# Fitting an antibody to a RelE/ParE toxin

How can a binder cover greasy side chains while accommodating the charges beside them? That is the problem posed by this largely helical site on a Flavobacteriales RelE/ParE family toxin, part of a type II toxin-antitoxin system.

Target: MYNYDLSEQAKIDLLRIYEYGIGQFGLDQADKYFDMMHDCFNKIAKNPYLFPLASNIKSNYYKCVCGIDTIYYKVVTNGVIITTIVGRQDFEIQNLVH

Starting antibody Fv: VH: QVQLVQSGAEVKKPGASVKVSCKGSGYRFEASMMHWVRQAPGQRLEWIGEIFPKVDGTKYNQKFKGRVTLTVDISASTAYMELSSLRSEDTAVYYCARRDLKRYGLGALDIWGQGTLVTVSS VL: DVVMTQSPLSLPVTPGEPASISCRSSQSLLDSDGNTYLNWYLQKPGQSPQLLIYGASNRASGVPDRFSGSGSGTDFTLKISRVEAEDVGVYYCMQTLEYPPTFGQGTKVEIK

Numbering is sequential along each chain. Structures and binding outcomes alike are computed, not measured. Each mutant is made from, and compared with, the working design, meaning the best so far.

## Heavy-chain F52L

If F52L is introduced, predicted binding weakens. Phe52 rests against target Leu15 and Tyr18, whereas the leucine mutant cannot be placed reliably. A flat ring probably covers this patch better.

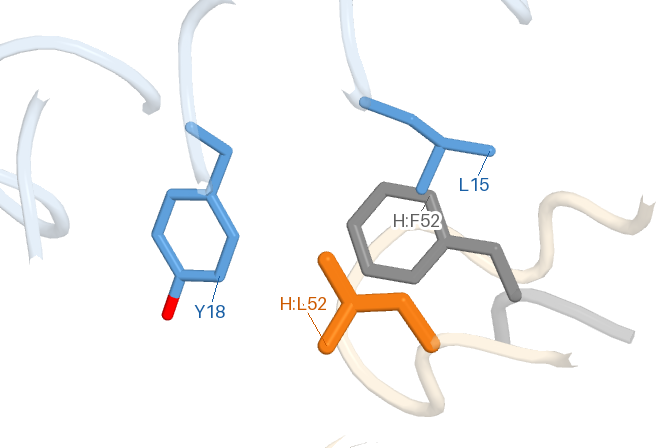
Heavy-chain F52L, with the old side chain gray, the new one orange, and target Leu15 and Tyr18 blue. These views use one predicted model apiece and draw its polar contacts as dashes; some don't hold up in repeat predictions, and the text doesn't count them.

## Heavy-chain E30T

As a result of E30T, predicted affinity increases. Glu30 has no stable contact, threonine only grazes target Tyr18, and heavy-chain Ala31 loses its packing there, so contacts do not explain the gain. E30T joins the working design.

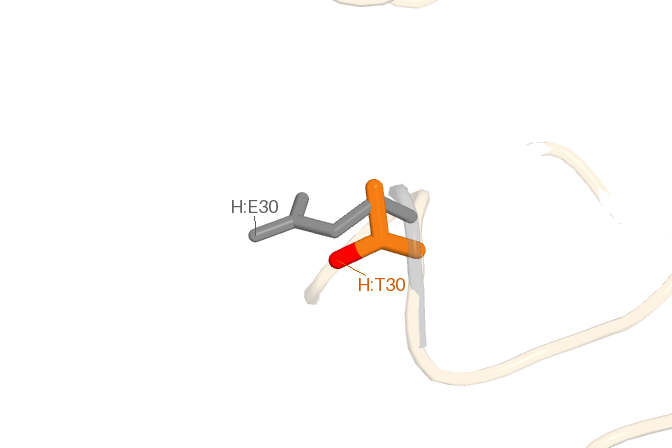
Heavy-chain E30T, with no target residue close enough to draw.

## Heavy-chain V55A and G57S

Together, V55A and G57S sharply reduce modelled affinity. Val55 nestles against target Leu6, Lys11 and Phe34, while Gly57 brushes that lysine. The mutant has no reliable binding geometry, and neither mutation can be blamed alone.

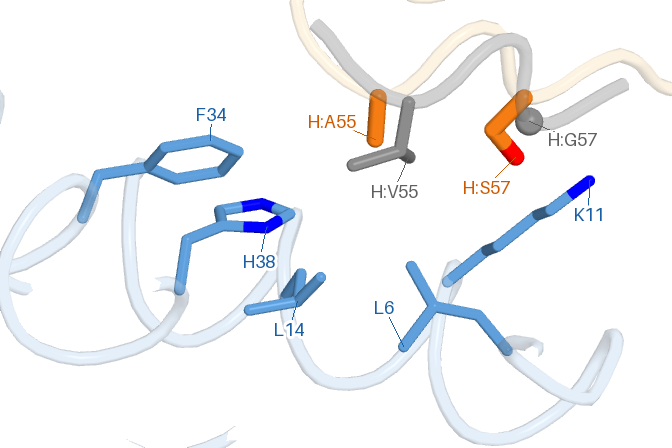
Heavy-chain V55A and G57S near target Leu6, Lys11 and Phe34.

## Heavy-chain V55S

With V55S, predicted binding is far weaker, and the complex becomes uncertain. A small, polar serine probably cannot replace valine's hydrophobic contact with target Leu6, Lys11 and Phe34.

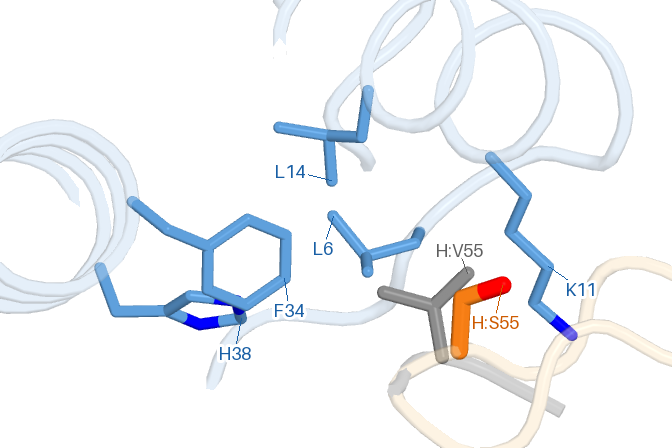
Heavy-chain V55S, overlaid on the working design's pose, near target Leu6, Lys11 and Phe34.

## Heavy-chain F52Y

F52Y causes a steep fall in computed affinity. Packing against target Leu15 and Tyr18 gives way to an uncertain arrangement. Tyrosine keeps the ring, but its hydroxyl may crowd the patch or be buried without a partner.

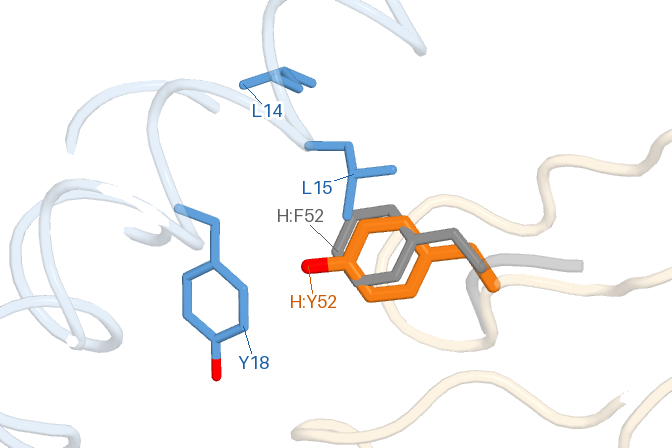
Heavy-chain F52Y beside target Leu14, Leu15 and Tyr18.

## Heavy-chain T30M and L101N

The T30M and L101N pair greatly reduces predicted affinity, leaving no dependable complex. Thr30 only skims target Tyr18, whereas Leu101 lies across target Leu15, Tyr18, Glu19 and Ile22. Polar asparagine is a plausible cause, though the pair does not isolate it.

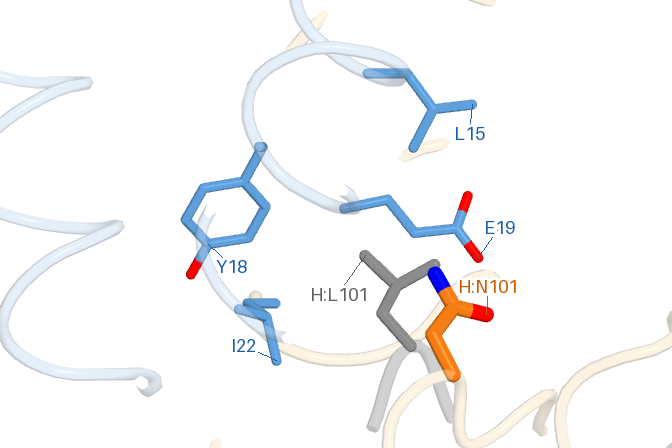
Heavy-chain L101N, overlaid on the working design's pose, with target Leu15, Tyr18, Glu19 and Ile22.

## Heavy-chain L101G

If L101G is introduced, binding is expected to suffer badly. Glycine removes the side chain that spans the helix face from target Leu15 to Ile22, and the antibody's placement becomes doubtful. This suggests that Leu101 is a hydrophobic anchor.

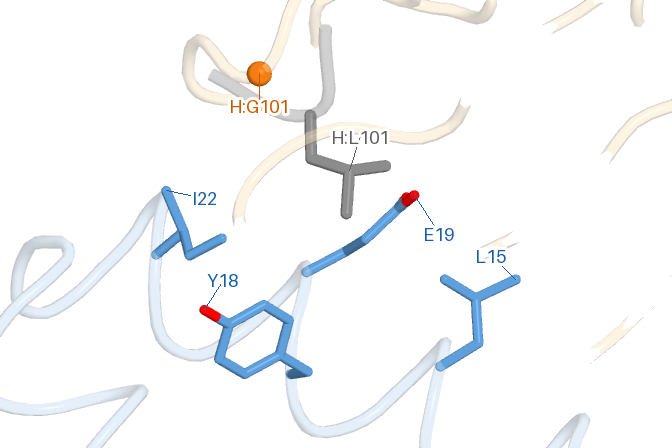
Heavy-chain L101G facing target Leu15, Tyr18, Glu19 and Ile22.

## Heavy-chain M33I and E50W

As a result of M33I and E50W, modelled affinity rises. Isoleucine keeps methionine's contact with target Leu15, and tryptophan reaches the same leucine, where glutamate had no steady partner. Heavy-chain Ala31 loses its packing against target Leu27. Extra nonpolar cover may explain the gain, but the credit belongs to the pair, and both are carried forward.

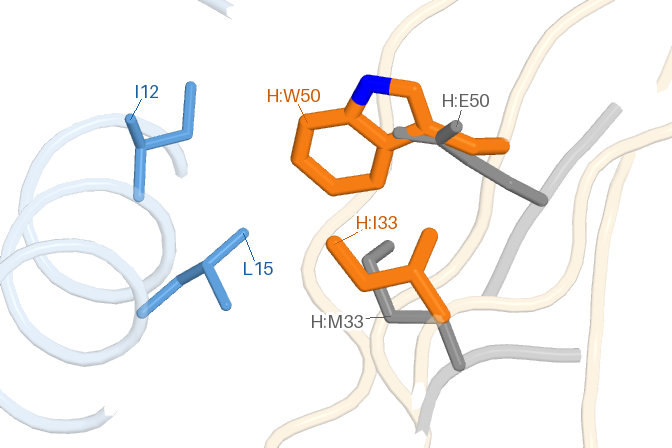
Heavy-chain M33I and E50W beside target Ile12 and Leu15.

## Heavy-chain T30S

The T30S mutation strongly reduces predicted affinity. Threonine and serine both merely graze target Tyr18, so contacts leave this unexplained. Threonine's branched side chain may help shape the loop.

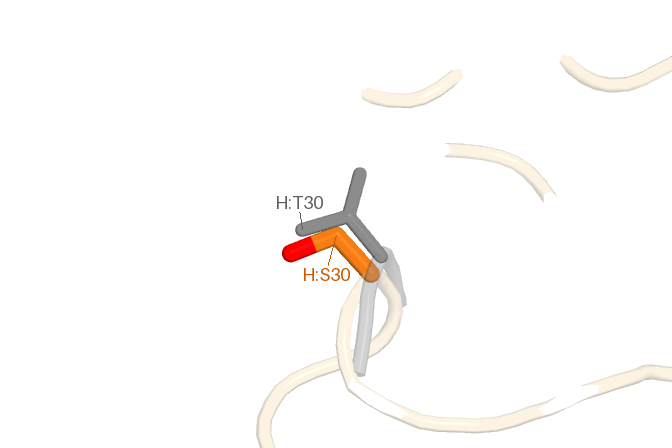
Heavy-chain T30S, with no target residue near enough to show.

## Heavy-chain K54F and V55L

With K54F and V55L, computed binding is much weaker. Lys54 lies against target Tyr18 and Phe34 and forms a salt bridge to target Asp31, while Val55 packs alongside. The mutant has no trustworthy placement. Losing the charge, enlarging the valine, or both could be responsible.

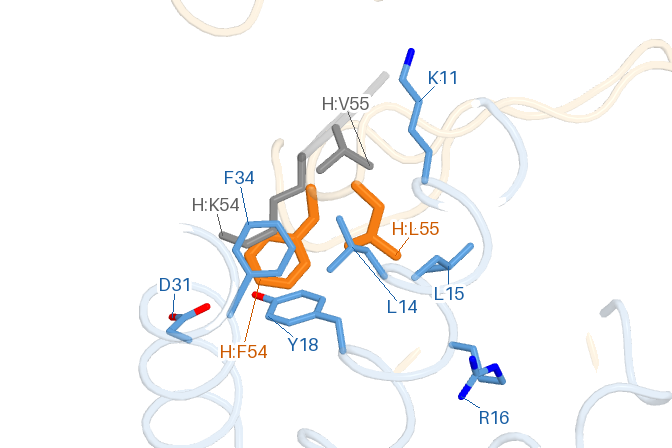
Heavy-chain K54F and V55L, overlaid on the working design's pose, near target Lys11, Tyr18, Asp31 and Phe34.

## Light-chain L97I

After L97I, predicted affinity roughly holds. A glancing contact with target Val97 becomes one with target His98, suggesting a peripheral position. The working design keeps leucine.

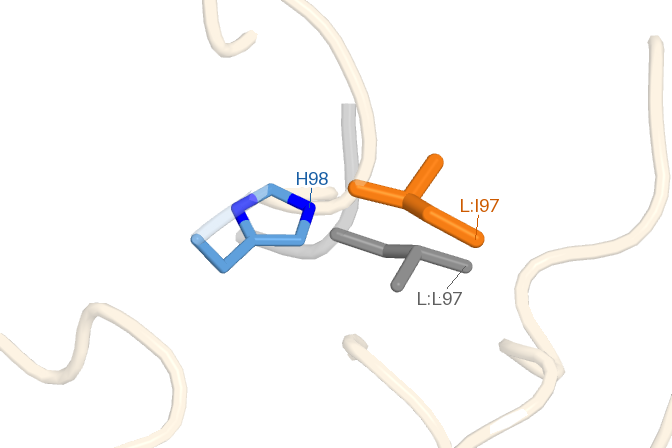
Light-chain L97I beside target His98.

## Heavy-chain A31K and light-chain L97S

Combining A31K and L97S greatly reduces modelled affinity. Where alanine brushes target Tyr18 and Leu27, lysine packs against both, hydrogen-bonds to the tyrosine and pairs with target Asp31. However, heavy-chain Arg28 loses its own bridge to that aspartate, heavy-chain Val55 loses target Leu6, and light-chain Ser97 lacks leucine's faint contact. New contacts may come at the expense of existing ones, although the two mutations' effects are not separated.

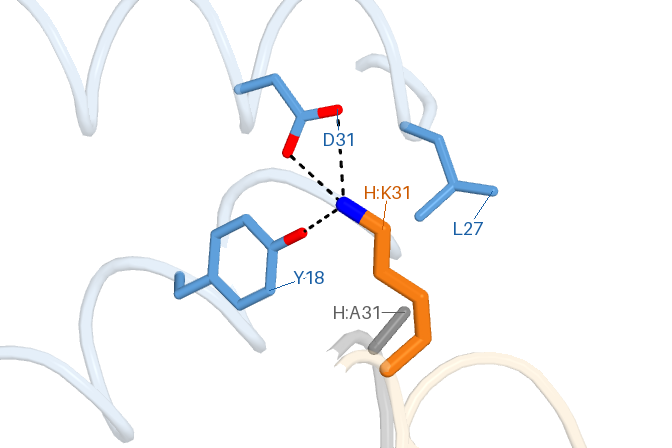
Heavy-chain A31K among target Tyr18, Leu27 and Asp31.

## Heavy-chain A31F

If A31F is introduced, predicted binding is severely impaired. Alanine sits lightly against target Tyr18 and Leu27, but phenylalanine yields no convincing complex. The position probably has little room for bulk.

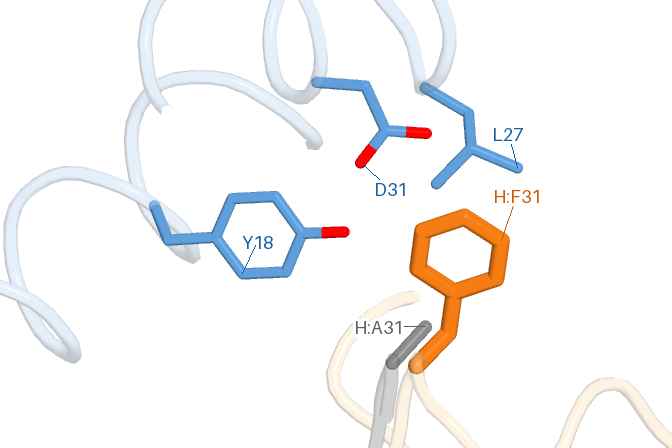
Heavy-chain A31F among target Tyr18, Leu27 and Asp31.

## Heavy-chain G57L

As a result of G57L, computed affinity increases. Glycine hardly reaches target Lys11, while leucine packs against both Lys11 and Ile12, plausibly covering unused nonpolar surface. Elsewhere, heavy-chain Arg28 gains a salt bridge to target Asp28, heavy-chain Val55 trades target Leu6 for Leu14, and heavy-chain Trp50 leaves target Leu15. G57L enters the working design.

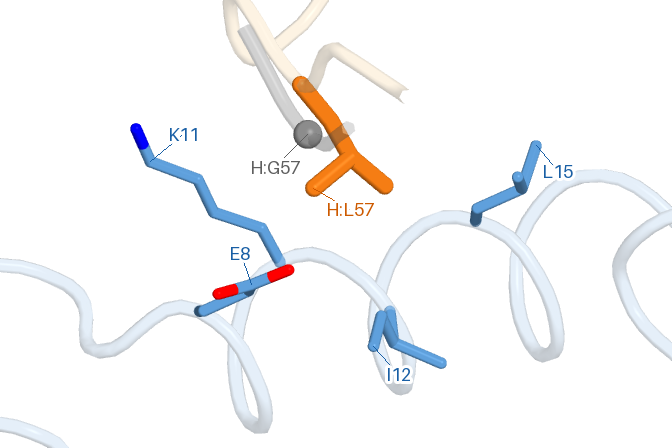
Heavy-chain G57L near target Glu8, Lys11, Ile12 and Leu15.

## Light-chain T96S and Y99P

T96S with Y99P is about neutral for predicted affinity. Thr96's backbone hydrogen bond to target His98 disappears, as does Tyr99's slight touch on target Val97, so these contacts seem to contribute little. Neither mutation is kept.

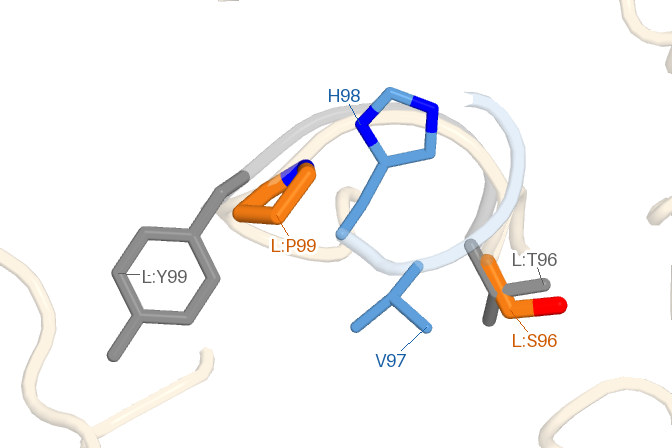
Light-chain T96S and Y99P near target Val97 and His98.

## Heavy-chain L106A and light-chain P101A

With L106A and P101A, expected binding is essentially unchanged. Neither position holds a steady contact with the target before or after, and the working design stays as it is.

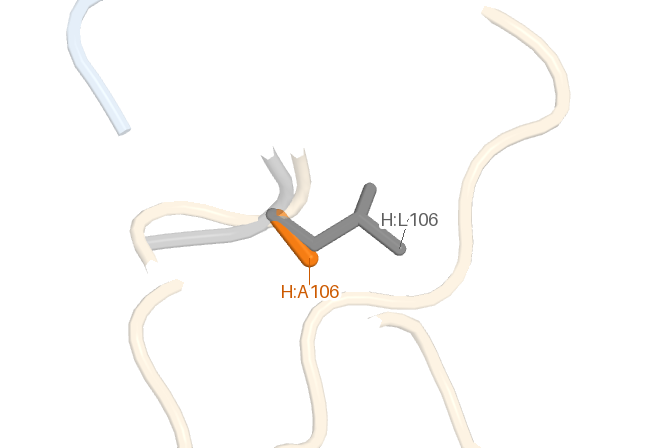
Heavy-chain L106A, with no target residue within drawing range.

## Heavy-chain L101R

Following L101R, predicted affinity decreases. Arginine still packs against target Glu19 and Ile22 and adds a salt bridge to the glutamate, but gives up target Leu15 and Tyr18. Heavy-chain Lys102 loses target Ile22, while heavy-chain Ala31 gains packing against target Tyr18. The charge pair apparently cannot repay the lost hydrophobic contact.

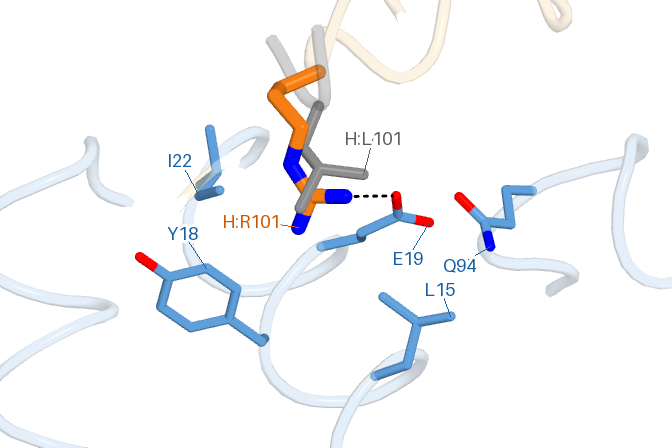
Heavy-chain L101R facing target Leu15, Tyr18, Glu19 and Ile22.

## Light-chain Y37K

The Y37K mutation reduces modelled affinity. Neither tyrosine nor lysine consistently touches the target, so the contacts offer no explanation.

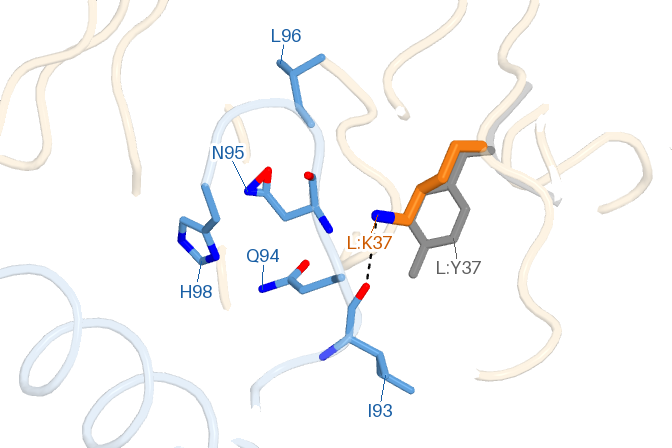
Light-chain Y37K near target Ile93, Gln94, Asn95, Leu96 and His98.

## What this target wants

The best design carries heavy-chain E30T, M33I, E50W and G57L. Its interface is confidently modelled, and its predicted binding is far better than that of the start.

Final Fv: VH: QVQLVQSGAEVKKPGASVKVSCKGSGYRFTASIMHWVRQAPGQRLEWIGWIFPKVDLTKYNQKFKGRVTLTVDISASTAYMELSSLRSEDTAVYYCARRDLKRYGLGALDIWGQGTLVTVSS VL: DVVMTQSPLSLPVTPGEPASISCRSSQSLLDSDGNTYLNWYLQKPGQSPQLLIYGASNRASGVPDRFSGSGSGTDFTLKISRVEAEDVGVYYCMQTLEYPPTFGQGTKVEIK

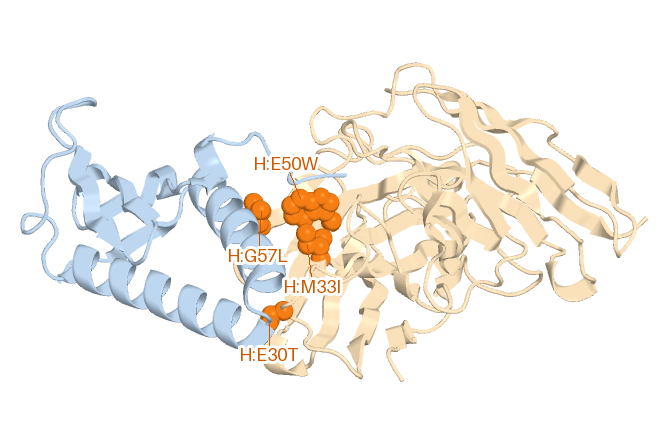
The final complex, with the target pale blue, the binder pale orange and side chains that differ from the start as orange spheres.

The predictions favor a hydrophobic core supplied by the heavy chain. Phe52 and Leu101 cover target Leu15 and Tyr18, calling for a plain aromatic ring and a sizeable aliphatic side chain, respectively. Compact heavy-chain Val55 meets target Lys11, Leu14 and Phe34, and heavy-chain Leu57 extends the cover to target Ile12. Heavy-chain Ile33 and Trp50, favored as a pair, end up against target Leu15 and Val97, respectively.

Around this core, the modelled interface matches positive heavy-chain residues to the target's acids: Arg28 to Asp28 and Asp31, Lys54 to Asp31, Lys59 to Glu8, and Arg99 to Glu19.

In the heavy chain, the predictions also favor threonine at 30 and a small residue at 31. They discourage shrinking the side chains at 52, 55 and 101 or making them more polar, even when a salt bridge is gained. The light chain appears more tolerant, though its Tyr37 is preferred over lysine despite having no steady contact.